The target is an archaeal HicA family toxin from a type II toxin-antitoxin system: MSLKNLKSKRVLKAFLKMGFEIKAQKGTHVIITGFIKGERKTFPIPIHHEIISIGTINAILKRQANISKEEFFKYY

The starting binder is a nanobody, numbered sequentially along its chain: DVQLVESGGGLVQAGGSLGLSCAASGTTISDAILGWYRQAPGKQREMVATSIDEDTTSYADSAKGRFTISRDNAKNTVYLQMNSLKPEDTAVYYCNYFNNKGGGGADYYWGQGTQVTVSS

Predicted structure:
């Protein structure tokens, strides 16, 4: 699947399905925490816009979560 | 024009139960992320429970197994059922509304809070 036109709330839900939990909501960012390959990851999901930008989702998957888009799409 | 009004707070003995309600007006809750937060004296506001939609919820560790968030879209109301209450649960409880489907950015509102006091 393409990273184009992904919905911000659905991205958030995908991480919750992976076992992440919401730590806080700070304005239009939801701080989530969870484990990827045994390592704790904590990072914001921007939910200001209904559609998350491709640059932002790339940064979330590659830099913050460190998971492939193929693994992510199992939950989206 | 959007209001969130919490109710159901009060004084309860440890081990007891209390149900909170948050009625929304000026908007609908169907597409919204809804949450319950609390703030005890001298502490920062913390998340207790969040409902992403009718099927998806997340709880703080302190609430798991004891608290249940639910929603009634027809009554435009979100609830927090609190069981096995402890003195540590004493706080002002706030309802939170978030929705980003308006096309012009996010709608983000807080209620005024309801006091919950748990005596030992």
């Amino acid at each position: 699947m393409s990273l184009k036109n992904l919905k911000s709330k659905r991205v958030l839900k995908a991480f919750l399905k992976m076992g992440f939990e919401i730590k806080a909501q700070k304005g239009t960012h939801v701080i989530i925490t969870g484990f990827i390959k045994g390592e704790r990851k904590t990072f914001p999901i921007p939910i200001h816009h209904e559609i998350i930008s491709i640059g932002t989702i790339n940064a979330i998957l590659k830099r913050q979560a460190n998971i492939s888009k193929e693994e992510f799409f199992k939950y989206y | 024009d959007v209001q969130l009004v919490e109710s159901g707070g009060g004084l309860v003995q440890a081990g007891g139960s209390l149900g909170l309600s948050c009625a929304a007006s000026g908007t609908t809750i169907s597409d919204a992320i809804l949450g319950w937060y609390r703030q005890a004296p001298g502490k920062q506001r913390e998340m207790v429970a969040t409902s992403i939609d009718e099927d998806t919820t997340s709880y703080a560790d302190s609430a798991k197994g004891r608290f249940t968030i639910s929603r009634d879209n027809a009554k435009n109301t979100v609830y927090l059922q609190m069981n096995s209450l402890k003195p540590e649960d004493t706080a002002v409880y706030y309802c939170n509304y978030f929705n980003n489907k308006g096309g012009g950015g996010a709608d983000y509102y807080w209620g005024q809070g309801t006091q919950v006091t748990v005596s030992s």

Every structure and change in binding here is a computed prediction, not a measurement.

Does S58Y, in the binder's CDR2, weaken the interaction? Yes, predicted binding falls sharply. Ser58 rests against target Ile22 and hydrogen-bonds to its backbone, whereas the mutant cannot be placed reliably on the target. A tyrosine ring is probably too bulky for so close an approach. The starting design remains our reference, the best so far.

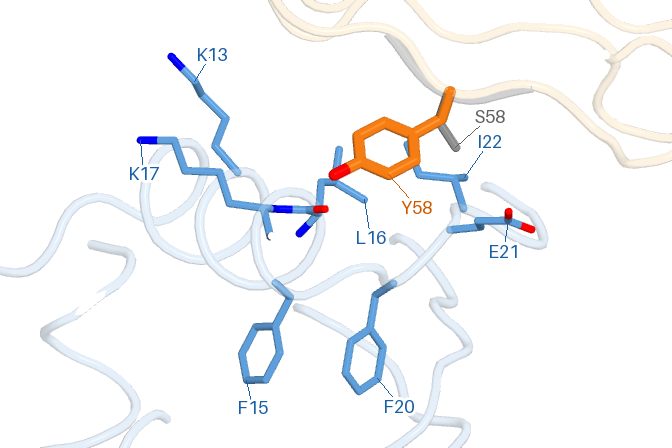
S58Y overlaid on the earlier pose near target Leu16, Glu21 and Ile22, with the old side chain gray, the new one orange and target residues blue. Only one of the repeated predictions is pictured each time, with dashes for its possible hydrogen bonds; the text counts only contacts that most of the models share.

Is Y108D, in CDR3, an improvement or a regression? Neither; it is predicted to perform on par. Tyr108 lies against target Gly27, while aspartate only grazes Gly27 and Gln25, and binder Thr56 picks up target Leu16. The ring seems dispensable here, but the swap is not kept.

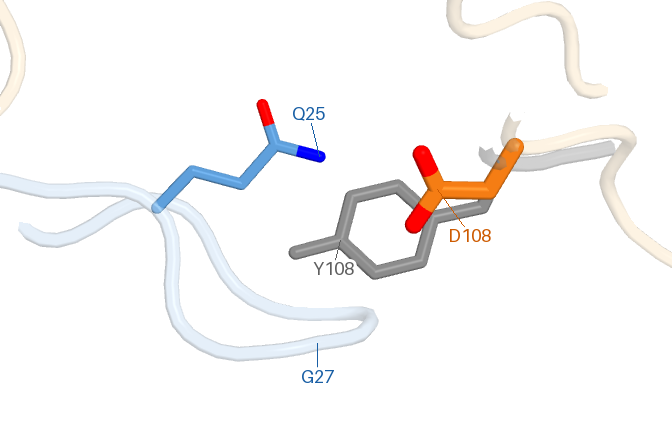
Y108D beside target Gln25 and Gly27.

If we make D53R in CDR2, does the binder hold on any differently? Yes, it loses much of its predicted hold. Asp53 forms a salt bridge with target Lys13, and with arginine no dependable pose emerges. The likely cause is that an attraction has become a repulsion between positive charges.

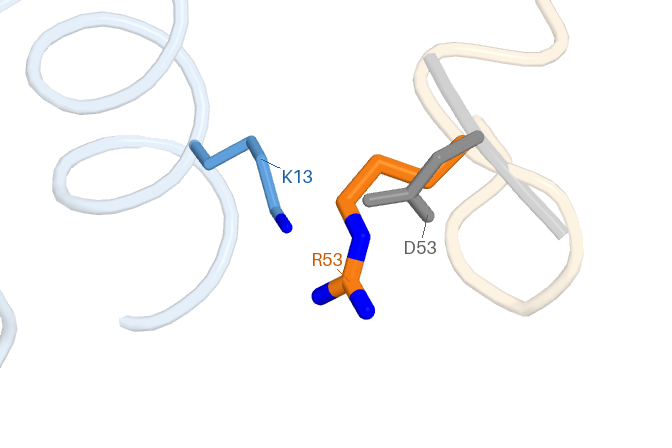
D53R overlaid on the earlier pose, next to target Lys13.

What should we expect from N100P in CDR3? It is expected to diminish binding. Asn100 hydrogen-bonds to target Ser8 and the backbones of Ile47 and His49, and leans on His49 and Glu50. Proline simply sits against target Lys9 and Ile47. Binder Phe98 gains target Gln25, but binder Ala106 and Tyr108 lose target His48 and Gly27, respectively. Rigid proline may unsettle the wider loop, beyond removing hydrogen bonds.

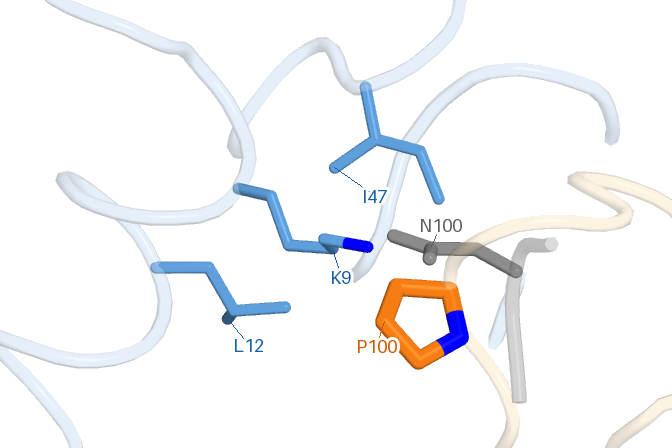
N100P near target Lys9, Leu12 and Ile47, with the old binder overlaid on the new pose.

Would trading the reference for the N96K mutant improve matters? No, the predicted move is sideways. Asn96, in CDR3, only brushes target Gln25, and lysine merely skims Gln25 and Gly27, finding no acidic partner. Binder Thr56 again reaches target Leu16, to no evident benefit.

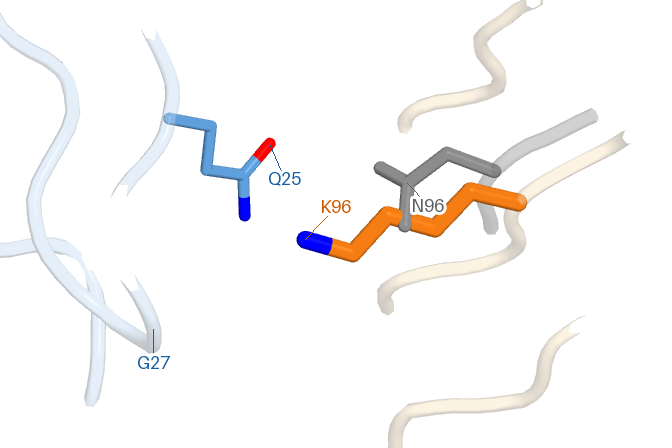
N96K beside target Gln25 and Gly27.

Does Y59F, in CDR2, loosen the interaction? No, modelled binding is essentially unaffected. Tyr59 has no lasting contact with the target, and phenylalanine hardly reaches target Glu21, so the missing hydroxyl apparently has little to do at the interface.

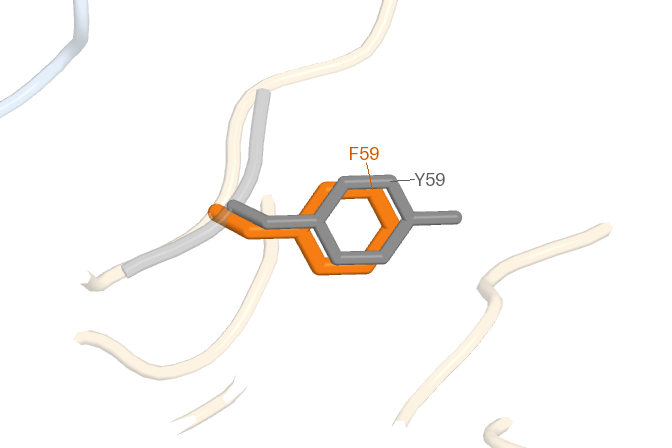
Y59F, with no target residue near enough to draw.

Is the CDR2 swap T56D a step forward or back? Neither, by prediction, although the pose shifts. Thr56 rests on target Lys13, while aspartate lies against Lys17 and forms a salt bridge with it. The binder gains contacts with target Leu16, Lys17 and Glu21, but its Met47 and Thr50 leave target Ile22, and its Ser58 loses the hydrogen bond there. Gains and losses plausibly cancel, and the reference stands.

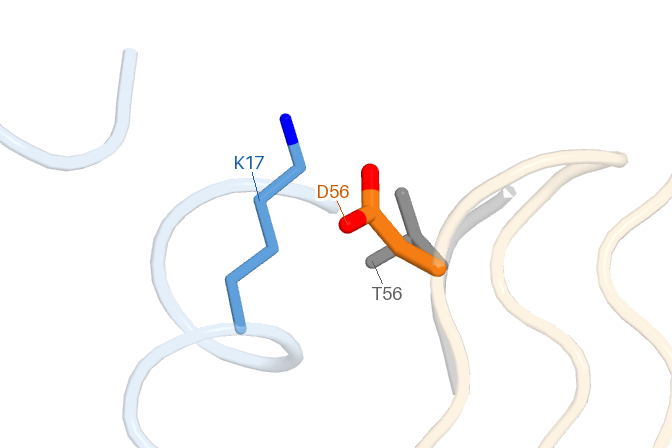
T56D beside target Lys17, with the old binder overlaid on the new pose.

With F98L in CDR3, does the binder's grip change? Yes, it is predicted to hold on better. Phe98 contacts target Ile47, whereas leucine nestles among Gln25, Thr28 and Ile47. Binder Ile33 and Asn100 also settle against target Ile47, and binder Ala106 against target Thr28. A smaller, branched hydrophobic side chain seems to let the surfaces close together. This mutant becomes the reference.

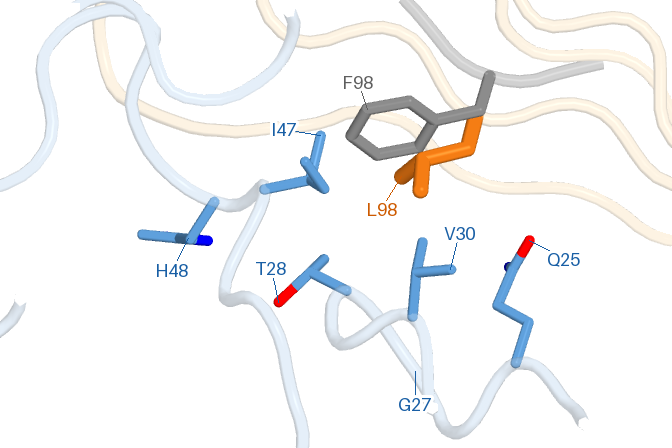
F98L among target Gln25, Thr28, Val30 and Ile47.

What is the expected effect of adding G105S in CDR3? Essentially none. Glycine and serine alike only graze target His48, suggesting a peripheral position. Binder Lys101 stops leaning on target Glu50 without apparent cost, and we keep glycine.

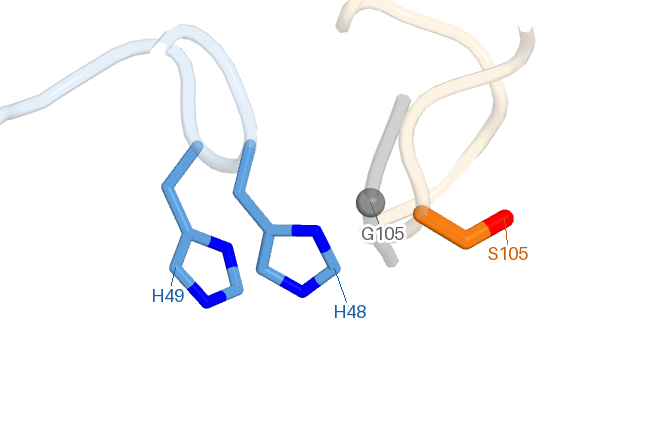
G105S near target His48 and His49.

Would L98Y improve on the reference? No, it is a large predicted setback. Tyrosine keeps target Gln25 and Ile47 and adds hydrogen bonds to the backbones of Ile47 and His48, while the backbone of binder Ile52 bonds to target Lys9. Yet binder positions 98 and 106 lose target Thr28, and binder Ile33 loses target Ile47. Snug fit appears to matter more here than added hydrogen bonds.

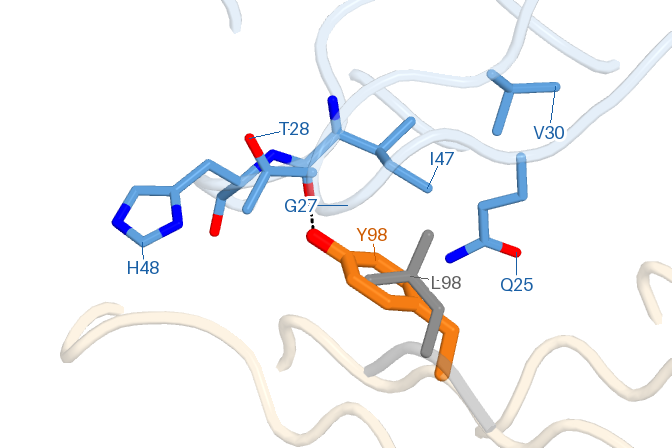
L98Y among target Gln25, Thr28, Ile47 and His48.

Does I52V, in CDR2, weaken the interaction? No, the modelled interaction tightens. Ile52 lies against Leu12, Lys13 and Leu16 on a target helix. Valine gives up Leu16 and keeps the others, and binder Asp53 now presses against its salt-bridge partner, target Lys13. Trimming a carbon may let the loop sit closer to the helix. The new reference carries both F98L and I52V.

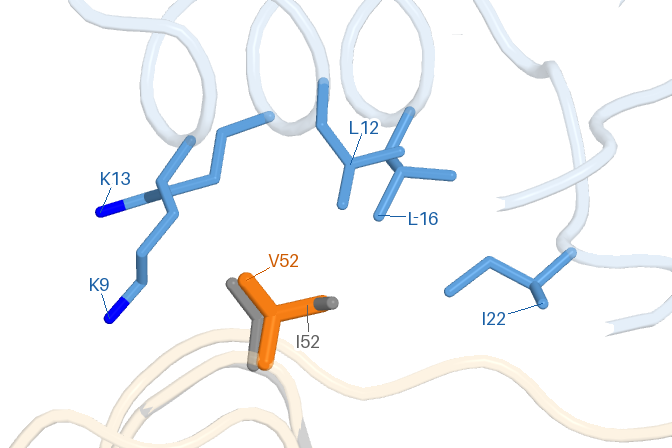
I52V facing target Leu12, Lys13 and Leu16.

Is N100Y, in CDR3, a gain or a loss? Neither; its predicted binding is level with the reference. Asparagine's hydrogen bonds disappear, as do the salt bridge from binder Lys101 to target Glu50 and the backbone hydrogen bond between binder Ala106 and target His48. Tyrosine instead spreads across target Lys9, His48, His49 and Glu50, and that broad contact may compensate. Asn100 stays.

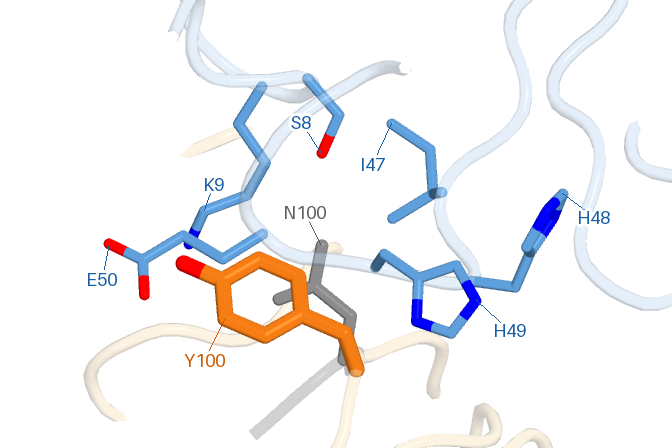
N100Y near target Ser8, Lys9, His48, His49 and Glu50.

If we swap in G105R, does the hold change? Not really; the prediction is much as before. Arginine, like glycine, scarcely meets target His48, though the backbone of binder Gly104 gains a hydrogen bond to target His49. Tolerance of both serine and arginine suggests that this CDR3 side chain faces mostly solvent.

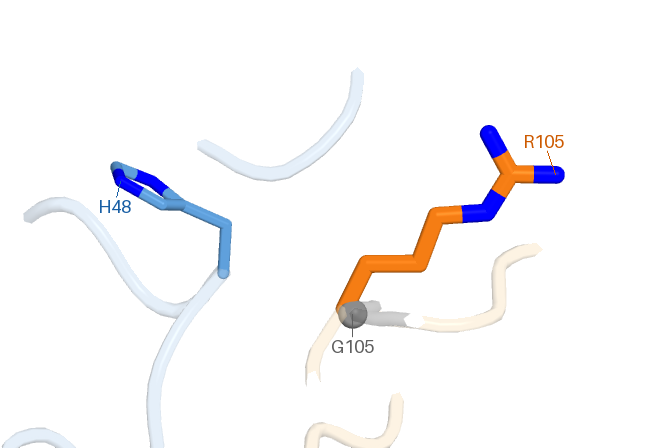
G105R beside target His48.

What should Y59F do, now that Leu98 and Val52 are in place? It is again expected to have no real effect. Either ring makes only glancing contact with target Glu21, so the hydroxyl still seems unimportant.

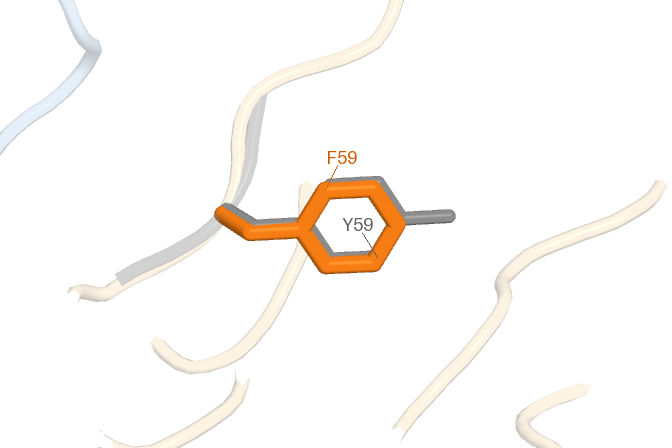
Y59F, with no target residue within drawing distance.

Would the N96A mutant serve better than the reference? No, it is computed to be a lateral change. Alanine brushes target Gln25 just as asparagine does, and binder Tyr37, in the framework, gains contact with that glutamine. As with lysine, the side chain at this CDR3 position seems to matter little.

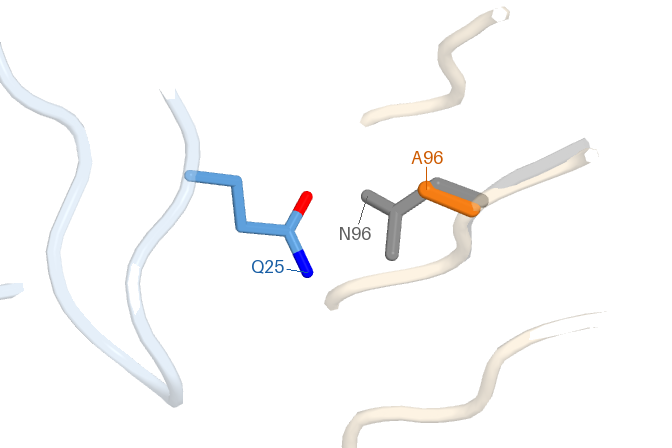
N96A beside target Gln25.

Does N100R weaken the interaction? Yes, predicted binding drops. Arginine lies along target His48, His49 and Glu50 without asparagine's hydrogen bonds or its contact with Ile47. Binder Lys101 loses its salt bridge, and binder Ala106 loses both target Thr28 and its backbone bond to target His48. Tyrosine shares most of these losses, but it reaches target Lys9 and spares the Thr28 contact, which may account for the difference.

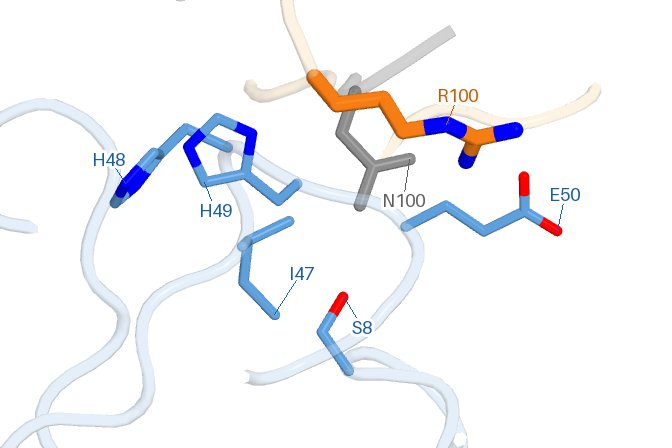
N100R near target Ser8, Ile47, His48, His49 and Glu50.

Is L98G an improvement or a regression? A large predicted regression. Where leucine fills the space among target Gln25, Thr28 and Ile47, glycine hardly reaches Gln25. Binder Ile33 loses target Ile47, and binder Ala106 loses its backbone bond to target His48. Binder Tyr108 trades target Thr28 for Gln25, and binder Asn100 gains target His48, but these adjustments apparently cannot replace the missing hydrophobic side chain.

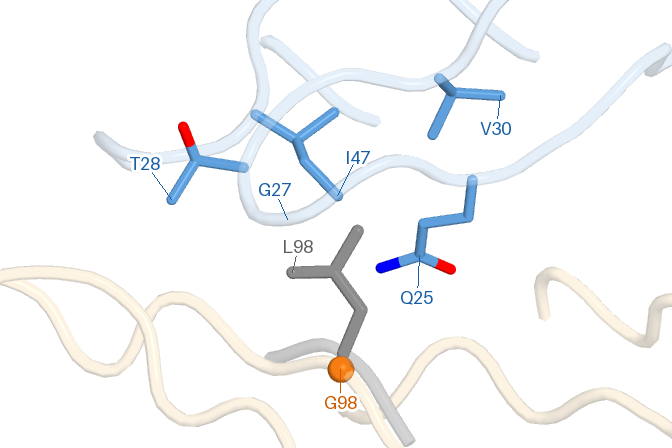
L98G among target Gln25, Thr28, Val30 and Ile47.

The best design overall carries I52V and F98L, and is predicted, with a confidently modelled interface, to bind far better than the start: DVQLVESGGGLVQAGGSLGLSCAASGTTISDAILGWYRQAPGKQREMVATSVDEDTTSYADSAKGRFTISRDNAKNTVYLQMNSLKPEDTAVYYCNYLNNKGGGGADYYWGQGTQVTVSS

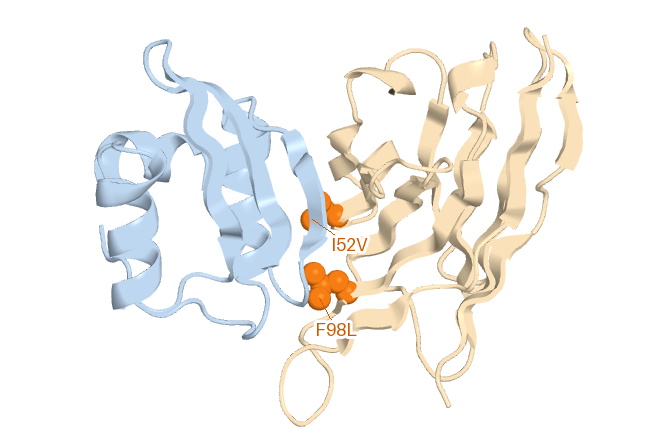
The whole final complex, with the target pale blue, the binder pale orange and the side chains changed by I52V and F98L as orange spheres.

So what does this target want from a binder? The predictions favor hydrophobic side chains of moderate size: leucine at binder position 98, against target Gln25, Thr28 and Ile47, and valine at 52, against target Leu12 and Lys13. They also favor an acidic Asp53 opposite target Lys13 and a small Ser58 that bonds to the backbone of target Ile22. At binder position 100, asparagine supplies hydrogen bonds to target Ser8 and the loop around His49, though tyrosine's broad contact does about as well.

Binder positions 56, 59, 96, 105 and 108 tolerate the swaps tried, without predicted gain. The predictions argue against an aromatic ring or glycine at 98, a positive charge at 53, a bulky ring at 58, and proline or arginine at 100.